Researcher: The target is a contact-dependent growth inhibition system immunity protein from an unclassified Streptomyces, possibly just one domain of it. The binder is a 64-residue minibinder.

Target sequence: MNDLELSLEQIEGAPWPAPSDDDTRLVRTAHALRREPIGALDAEGLRLLISQDIGLDMLVPRAVTLLREDPLAEGDHYPGDLLGAVLEVPVDFWTRHRDLAAEVEQIAASVPPEDLFTPLPERIALFRTAVNR

Starting binder: MSEIEELLAEIRAGRNSDEAFVEVLDLARERGKEAFKPYLRRIIEVSKDPNQIRVARRKLEEAQ

Predicted starting complex, target first:
């Protein structure tokens, strides 16, 4: 079975309650994205869900696939904002996925420093510290 | 005054301006397509960060 045709909601088997009028745009968007096929998520969809620590086991590998093609893949904010979200994934994930951590290091190292939007150099440094403990 | 005007003032000041830049983009998109372009123009006018200006100009062109 190709997991890319399934949504996070289907894989996790835990439907979220329908959003209410009181929920923020962020919450409503996250609910909608959890119902999209994983393979249909673009850089912004991945950035948003990863930044909220949603679906990391399924989504971080997808994000790394996009980042191999374009380390500066851009969601809605700035070039490299997807990489920025990935760099802030909790260290426990990287402990369980050392192969992905190595790929992220290689991707980050491939970007000339002058091409990095302001928050990325510090995030890269913190990531390196976390994964090399 | 308005939340967006305060964020534009932070962009002009240059302190924490990347966070303000991101928040202006999110709030402007929430207000709809017609509000998005004027706020991109405001960013271009007030920002002192060449990267913010370059990104805002590109997004303005894409919104045509």
């Amino acid at each position: 079975m190709n997991d890319l045709e399934l949504s996070l909601e289907q894989i996790e088997g835990a439907p979220w309650p329908a959003p209410s009028d009181d929920d923020t745009r962020l919450v409503r968007t996250a609910h909608a994205l959890r119902r999209e096929p994983i393979g249909a998520l673009d850089a912004e969809g991945l950035r948003l869900l990863i930044s909220q620590d949603i679906g990391l086991d399924m989504l971080v590998p997808r994000a790394v696939t996009l980042l191999r093609e374009d380390p500066l893949a851009e969601g809605d904010h700035y070039p490299g904002d997807l990489l920025g979200a990935v760099l802030e994934v909790p260290v426990d994930f990287w402990t369980r996925h050392r192969d992905l951590a190595a790929e992220v290091e290689q991707i980050a190292a491939s970007v000339p420093p002058e091409d990095l939007f302001t928050p990325l150099p510090e995030r890269i440094a913190l990531f390196r510290t976390a994964v090399n403990r | 005054m308005s939340e967006i005007e305060e964020l534009l003032a932070e962009i002009r000041a240059g302190r924490n301006s990347d966070e303000a830049f991101v928040e202006v983009l999110d709030l402007a998109r929430e207000r709809g397509k017609e509000a998005f372009k004027p706020y991109l123009r405001r960013i271009i006018e007030v920002s002192k960060d060449p990267n913010q200006i370059r990104v805002a100009r590109r997004k303005l062109e894409e919104a045509q």

What is the site like?

Modeller: It is mostly loop, around target residues E74 to P79 and L116 to T118, with neighbouring helical residues such as R25 and P119. All structures and binding effects here are computed rather than measured, so they may be mistaken. The starting binder, our baseline, has no reliable placement on the target.

Researcher: What does N51F/Q52F/K59A do in the binder's fourth helix?

Modeller: Predicted binding is weaker. Two polar amides become aromatic rings and a positive charge goes, but the binder still has no settled position, so contacts cannot explain the loss.

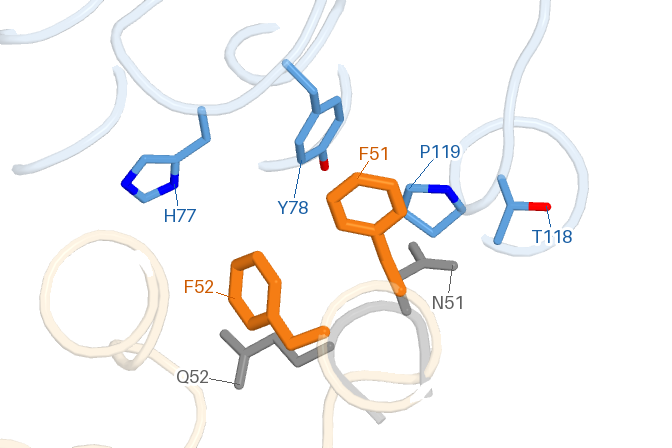
N51F/Q52F near target H77, Y78, T118 and P119, with old side chains gray, new ones orange and target residues blue. In every panel, a dashed line is a polar contact in that particular model; the discussion ignores those that don't recur across predictions.

Researcher: And V22Y, in the second helix?

Modeller: That candidate is predicted to bind worse. A large ring replaces a compact side chain, and the docking stays uncertain.

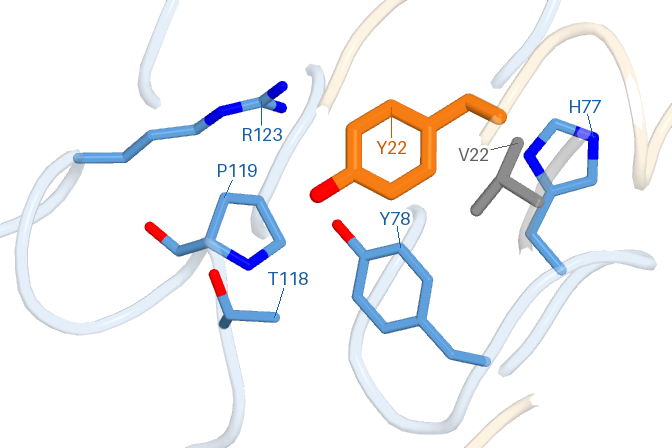
V22Y with target H77, Y78, T118, P119 and R123.

Researcher: What about Q52D?

Modeller: Predicted affinity falls. The side chain becomes shorter and negative, with no dependable contacts to compare.

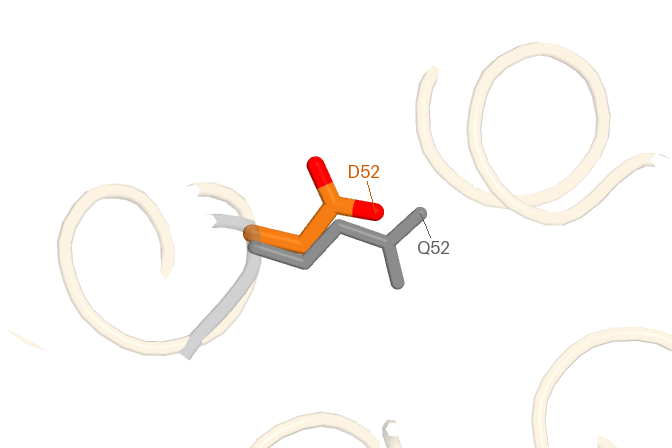
Q52D, with no target residue near enough to draw.

Researcher: How does L25D/V55I fare?

Modeller: It is a predicted loss. The second helix trades a hydrophobic residue for an acid and the fourth gains a little bulk. The placement remains unresolved, and neither edit can be singled out.

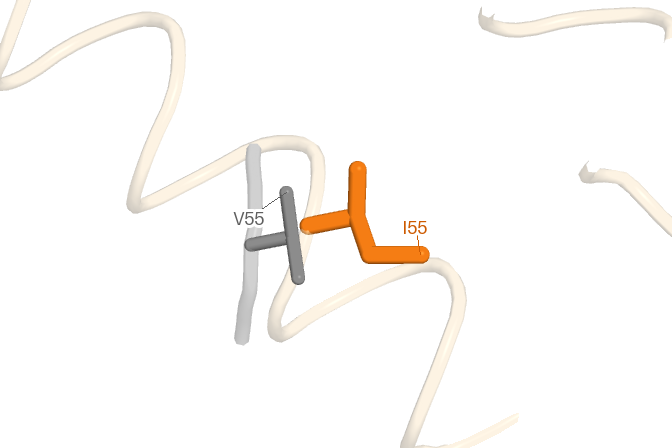
V55I, with no target residue within drawing range.

Researcher: And L25A?

Modeller: Predicted binding is weaker. Alanine removes hydrophobic surface, but without a trustworthy complex I cannot tie that to a contact.

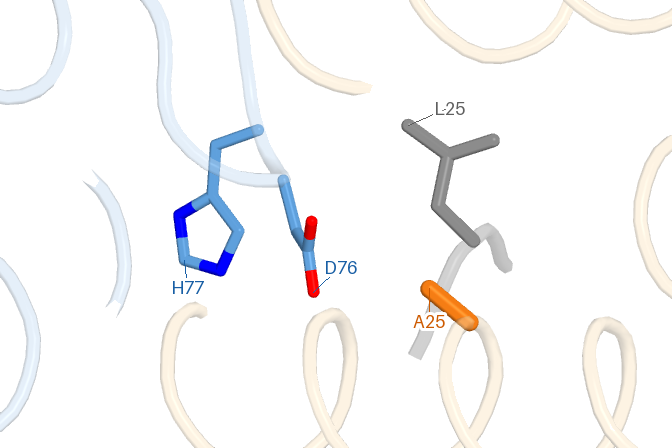
L25A with target D76 and H77.

Researcher: What happens with N51H?

Modeller: Predicted affinity rises, and this becomes the baseline. The binder now takes a defined position, with H51 on its fourth helix resting against target F117. Histidine offers a flat ring while staying polar, which may suit an aromatic loop residue. Phenylalanine here came with other edits, so that comparison is not clean.

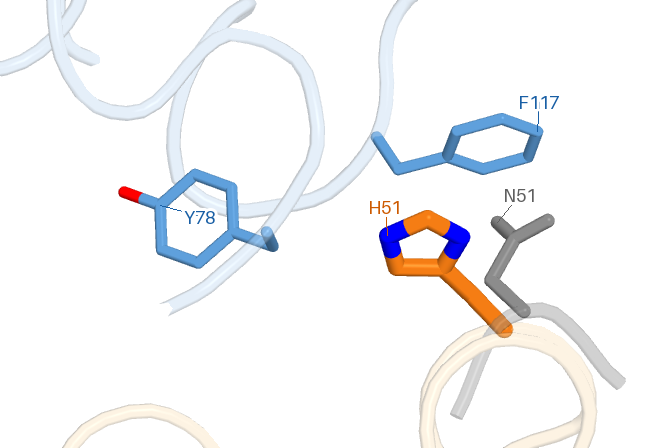
N51H with target Y78 and F117.

Researcher: From there, what does V22A do?

Modeller: It is predicted to bind far worse. Binder V22 lies against target H77 and Y78, and with alanine the complex becomes uncertain again. A lone methyl is probably too small to cover those rings.

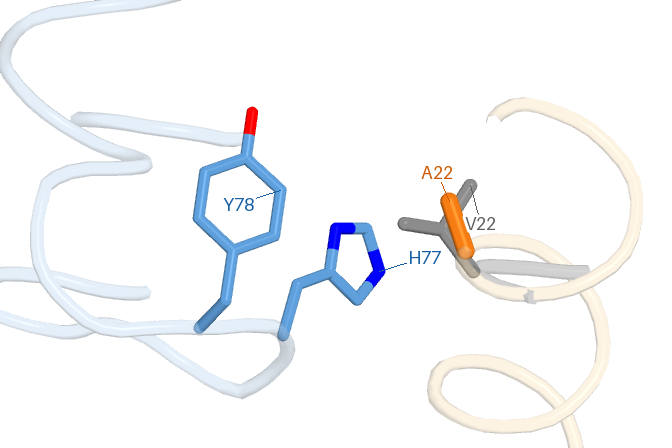
V22A with target H77 and Y78.

Researcher: What about D18N/L25F/R54H?

Modeller: That is a large predicted loss. In the baseline, binder D18 touches target T118, L25 meets H77, and R54 grazes F117. The candidate has no reliable placement, and any of these edits could be responsible.

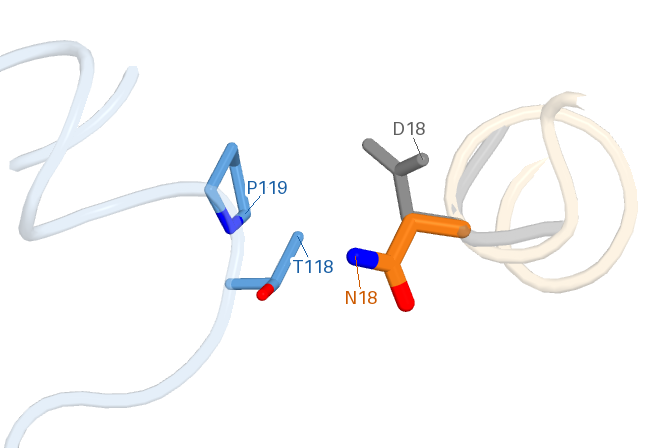
D18N with target T118 and P119.

Researcher: And D18F/E23A/V55T?

Modeller: Predicted binding is stronger, so all three carry forward. Where D18 touches just target T118, F18 also reaches Y78 and P119. Tyrosine and proline plausibly suit a hydrophobic ring better than an acid. Binder T55 brushes target E74 and Y78 as well as the H77 and P79 that valine skims, while position 23 has no lasting contact either way. F18 is the tempting explanation, but it is not isolated.

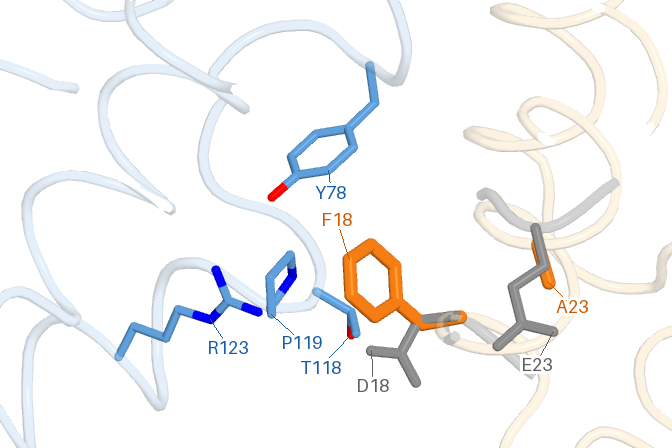
D18F/E23A with target Y78, T118, P119 and R123.

Researcher: How does E30T compare?

Modeller: Predicted affinity falls sharply. Both residues, on the binder's second helix, lie against target R25, so the contacts do not explain it. Losing a negative charge beside that arginine is one possibility.

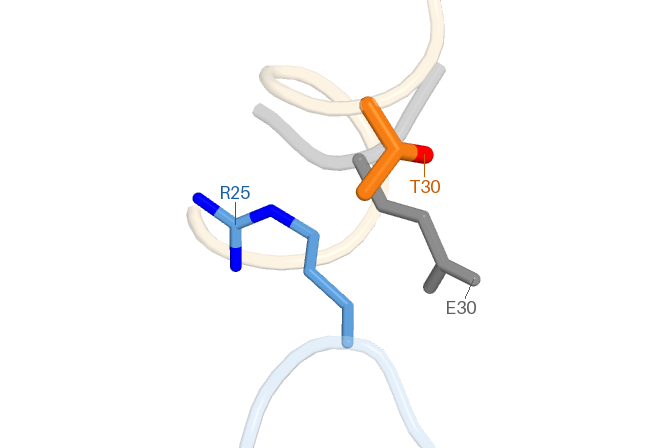
E30T with target R25.

Researcher: What about F18M/L25M/E30D?

Modeller: The candidate is predicted to bind worse. Binder M18 keeps phenylalanine's partners and adds target F117, M25 still meets H77, and D30 gains a salt bridge to R25. However, binder R29 loses its hydrogen bond to the backbone of target D76, pairing with target E44 and coming close to the like-charged R47. The new contacts do not add up to a predicted gain.

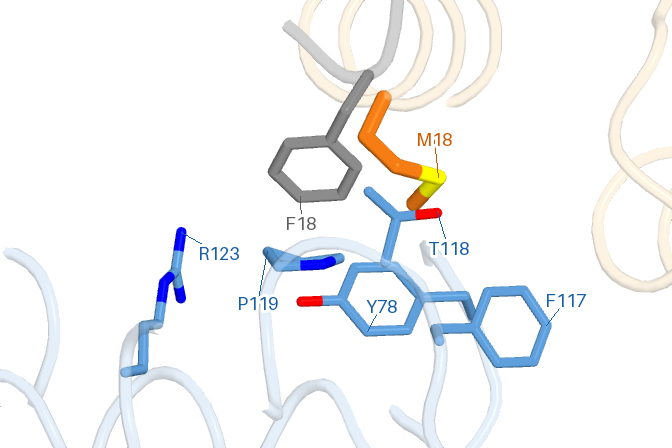
F18M with target Y78, F117, T118, P119 and R123.

Researcher: And L25M alone?

Modeller: Predicted binding is much weaker. Methionine still touches target H77, but binder R29 makes the same shift from the D76 backbone toward E44 and R47. Leucine's branched shape may help hold that neighbour in place. The previous candidate's milder loss suggests F18M, E30D or both partly compensate.

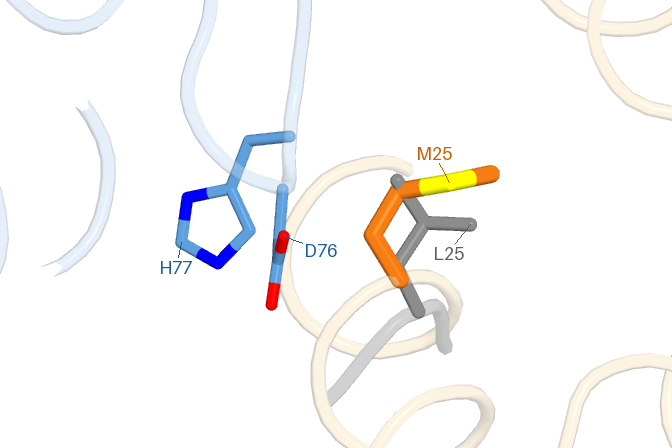
L25M with target D76 and H77.

Researcher: What does R29Y do?

Modeller: Predicted affinity is about unchanged, and the baseline stays. Tyrosine gives up arginine's salt bridge to target D76, but still lies against it, hydrogen bonds to its backbone and also touches target R25. Binder D26 loses contact with H77. The positive charge looks replaceable.

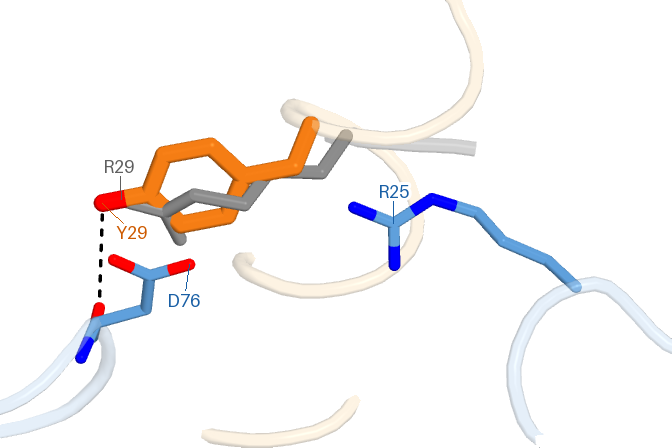
R29Y with target R25 and D76.

Researcher: How about V22A/L25F/R58K?

Modeller: It is predicted to bind far worse. The baseline has V22 and L25 against target H77, V22 also against Y78, and R58 in a salt bridge with E74. The candidate has no settled position. V22A alone has that effect on an earlier baseline, so this says little about the other edits.

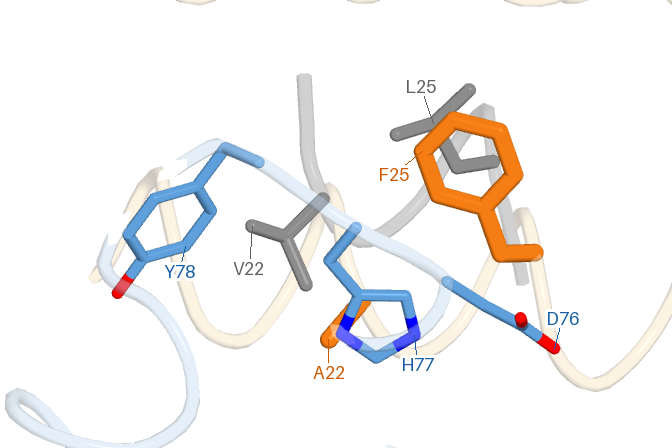
V22A/L25F with target D76, H77 and Y78.

Researcher: And R29S?

Modeller: That is a predicted loss. Serine only grazes target R25 and drops arginine's contacts with D76, while binder D26 again leaves H77. Since tyrosine is tolerated, reaching D76 and its backbone probably matters more than charge.

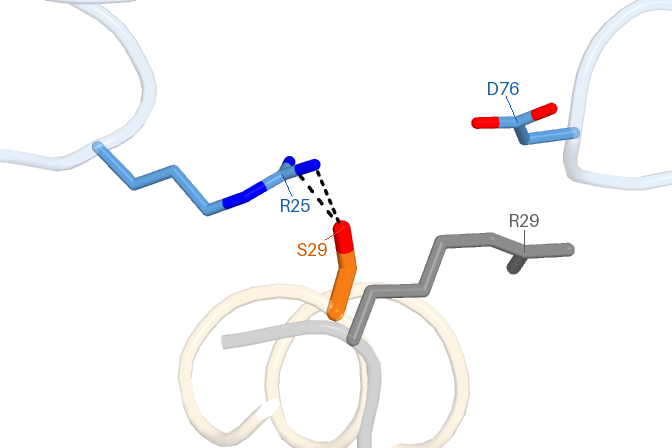
R29S with target R25 and D76.

Researcher: What happens with V22I?

Modeller: Predicted affinity rises, making this the baseline. Isoleucine keeps valine's contacts with target H77 and Y78. Binder T55 now sits firmly against P79, though D26 loses H77. With alanine and tyrosine both predicted losses, the latter in the unsettled starting design, a medium, branched side chain seems to fit best.

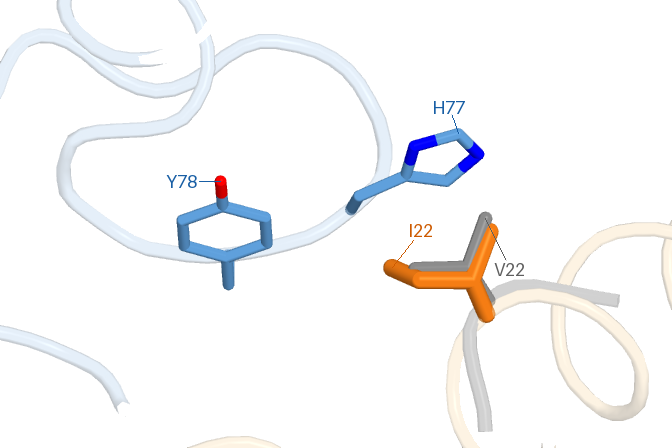
V22I with target H77 and Y78.

Researcher: And P38K/R57K?

Modeller: It is a predicted gain, and both edits are kept. Neither position, in the binder's third and fourth helices, holds a lasting target contact before or after. Binder D26 regains H77, and R29 loses its salt bridge with D76. Replacing a helical proline might steady the fold, but the contacts leave the gain unexplained.

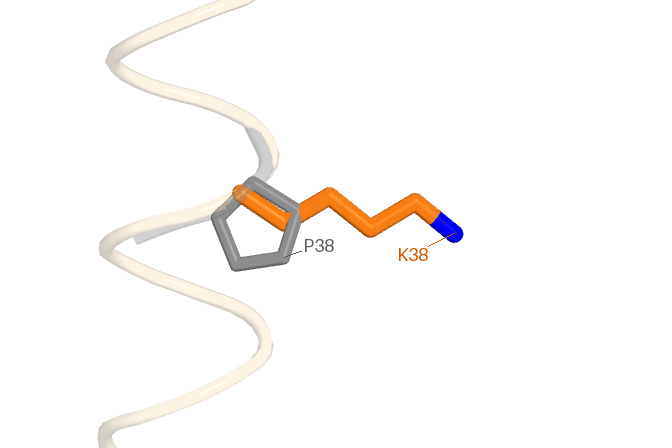
P38K, with no target residue close enough to draw.

Researcher: Which design is best overall?

Modeller: That last candidate, carrying D18F/V22I/E23A/P38K/N51H/V55T/R57K. It is predicted to bind far better than the start, with a confidently modelled interface.

Its sequence: MSEIEELLAEIRAGRNSFEAFIAVLDLARERGKEAFKKYLRRIIEVSKDPHQIRTAKRKLEEAQ

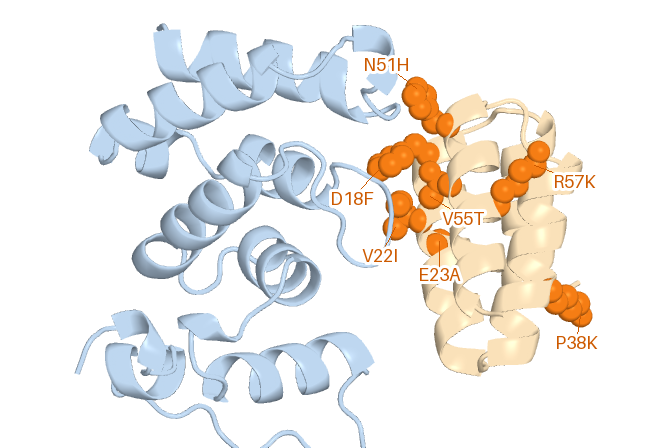
The final complex, with the target pale blue, the binder pale orange and side chains that differ from the start as orange spheres.

Researcher: So what does this target want from a binder?

Modeller: The predictions favor hydrophobic cover for its loop rings, bordered by polar contacts. On the binder's second helix, F18 spans target Y78 and F117 to P119, F21 meets F117, I22 covers H77 and Y78, and L25 meets H77. D26 hydrogen bonds to H77. Position 29 suits a long side chain that bonds to the D76 backbone, and position 30 seems to suit an acid beside target R25.

On the fourth helix, H51 lies against target D115 and F117 and hydrogen bonds to the L116 backbone. Binder Q52 meets F117, T55 meets P79, and R58 and K59 form salt bridges with E74. Just before that helix, D49 hydrogen bonds to T118. Several of these contacts are never tested individually.

The predictions argue against alanine or tyrosine at 22, serine at 29, threonine at 30, and replacing leucine at 25, even with methionine.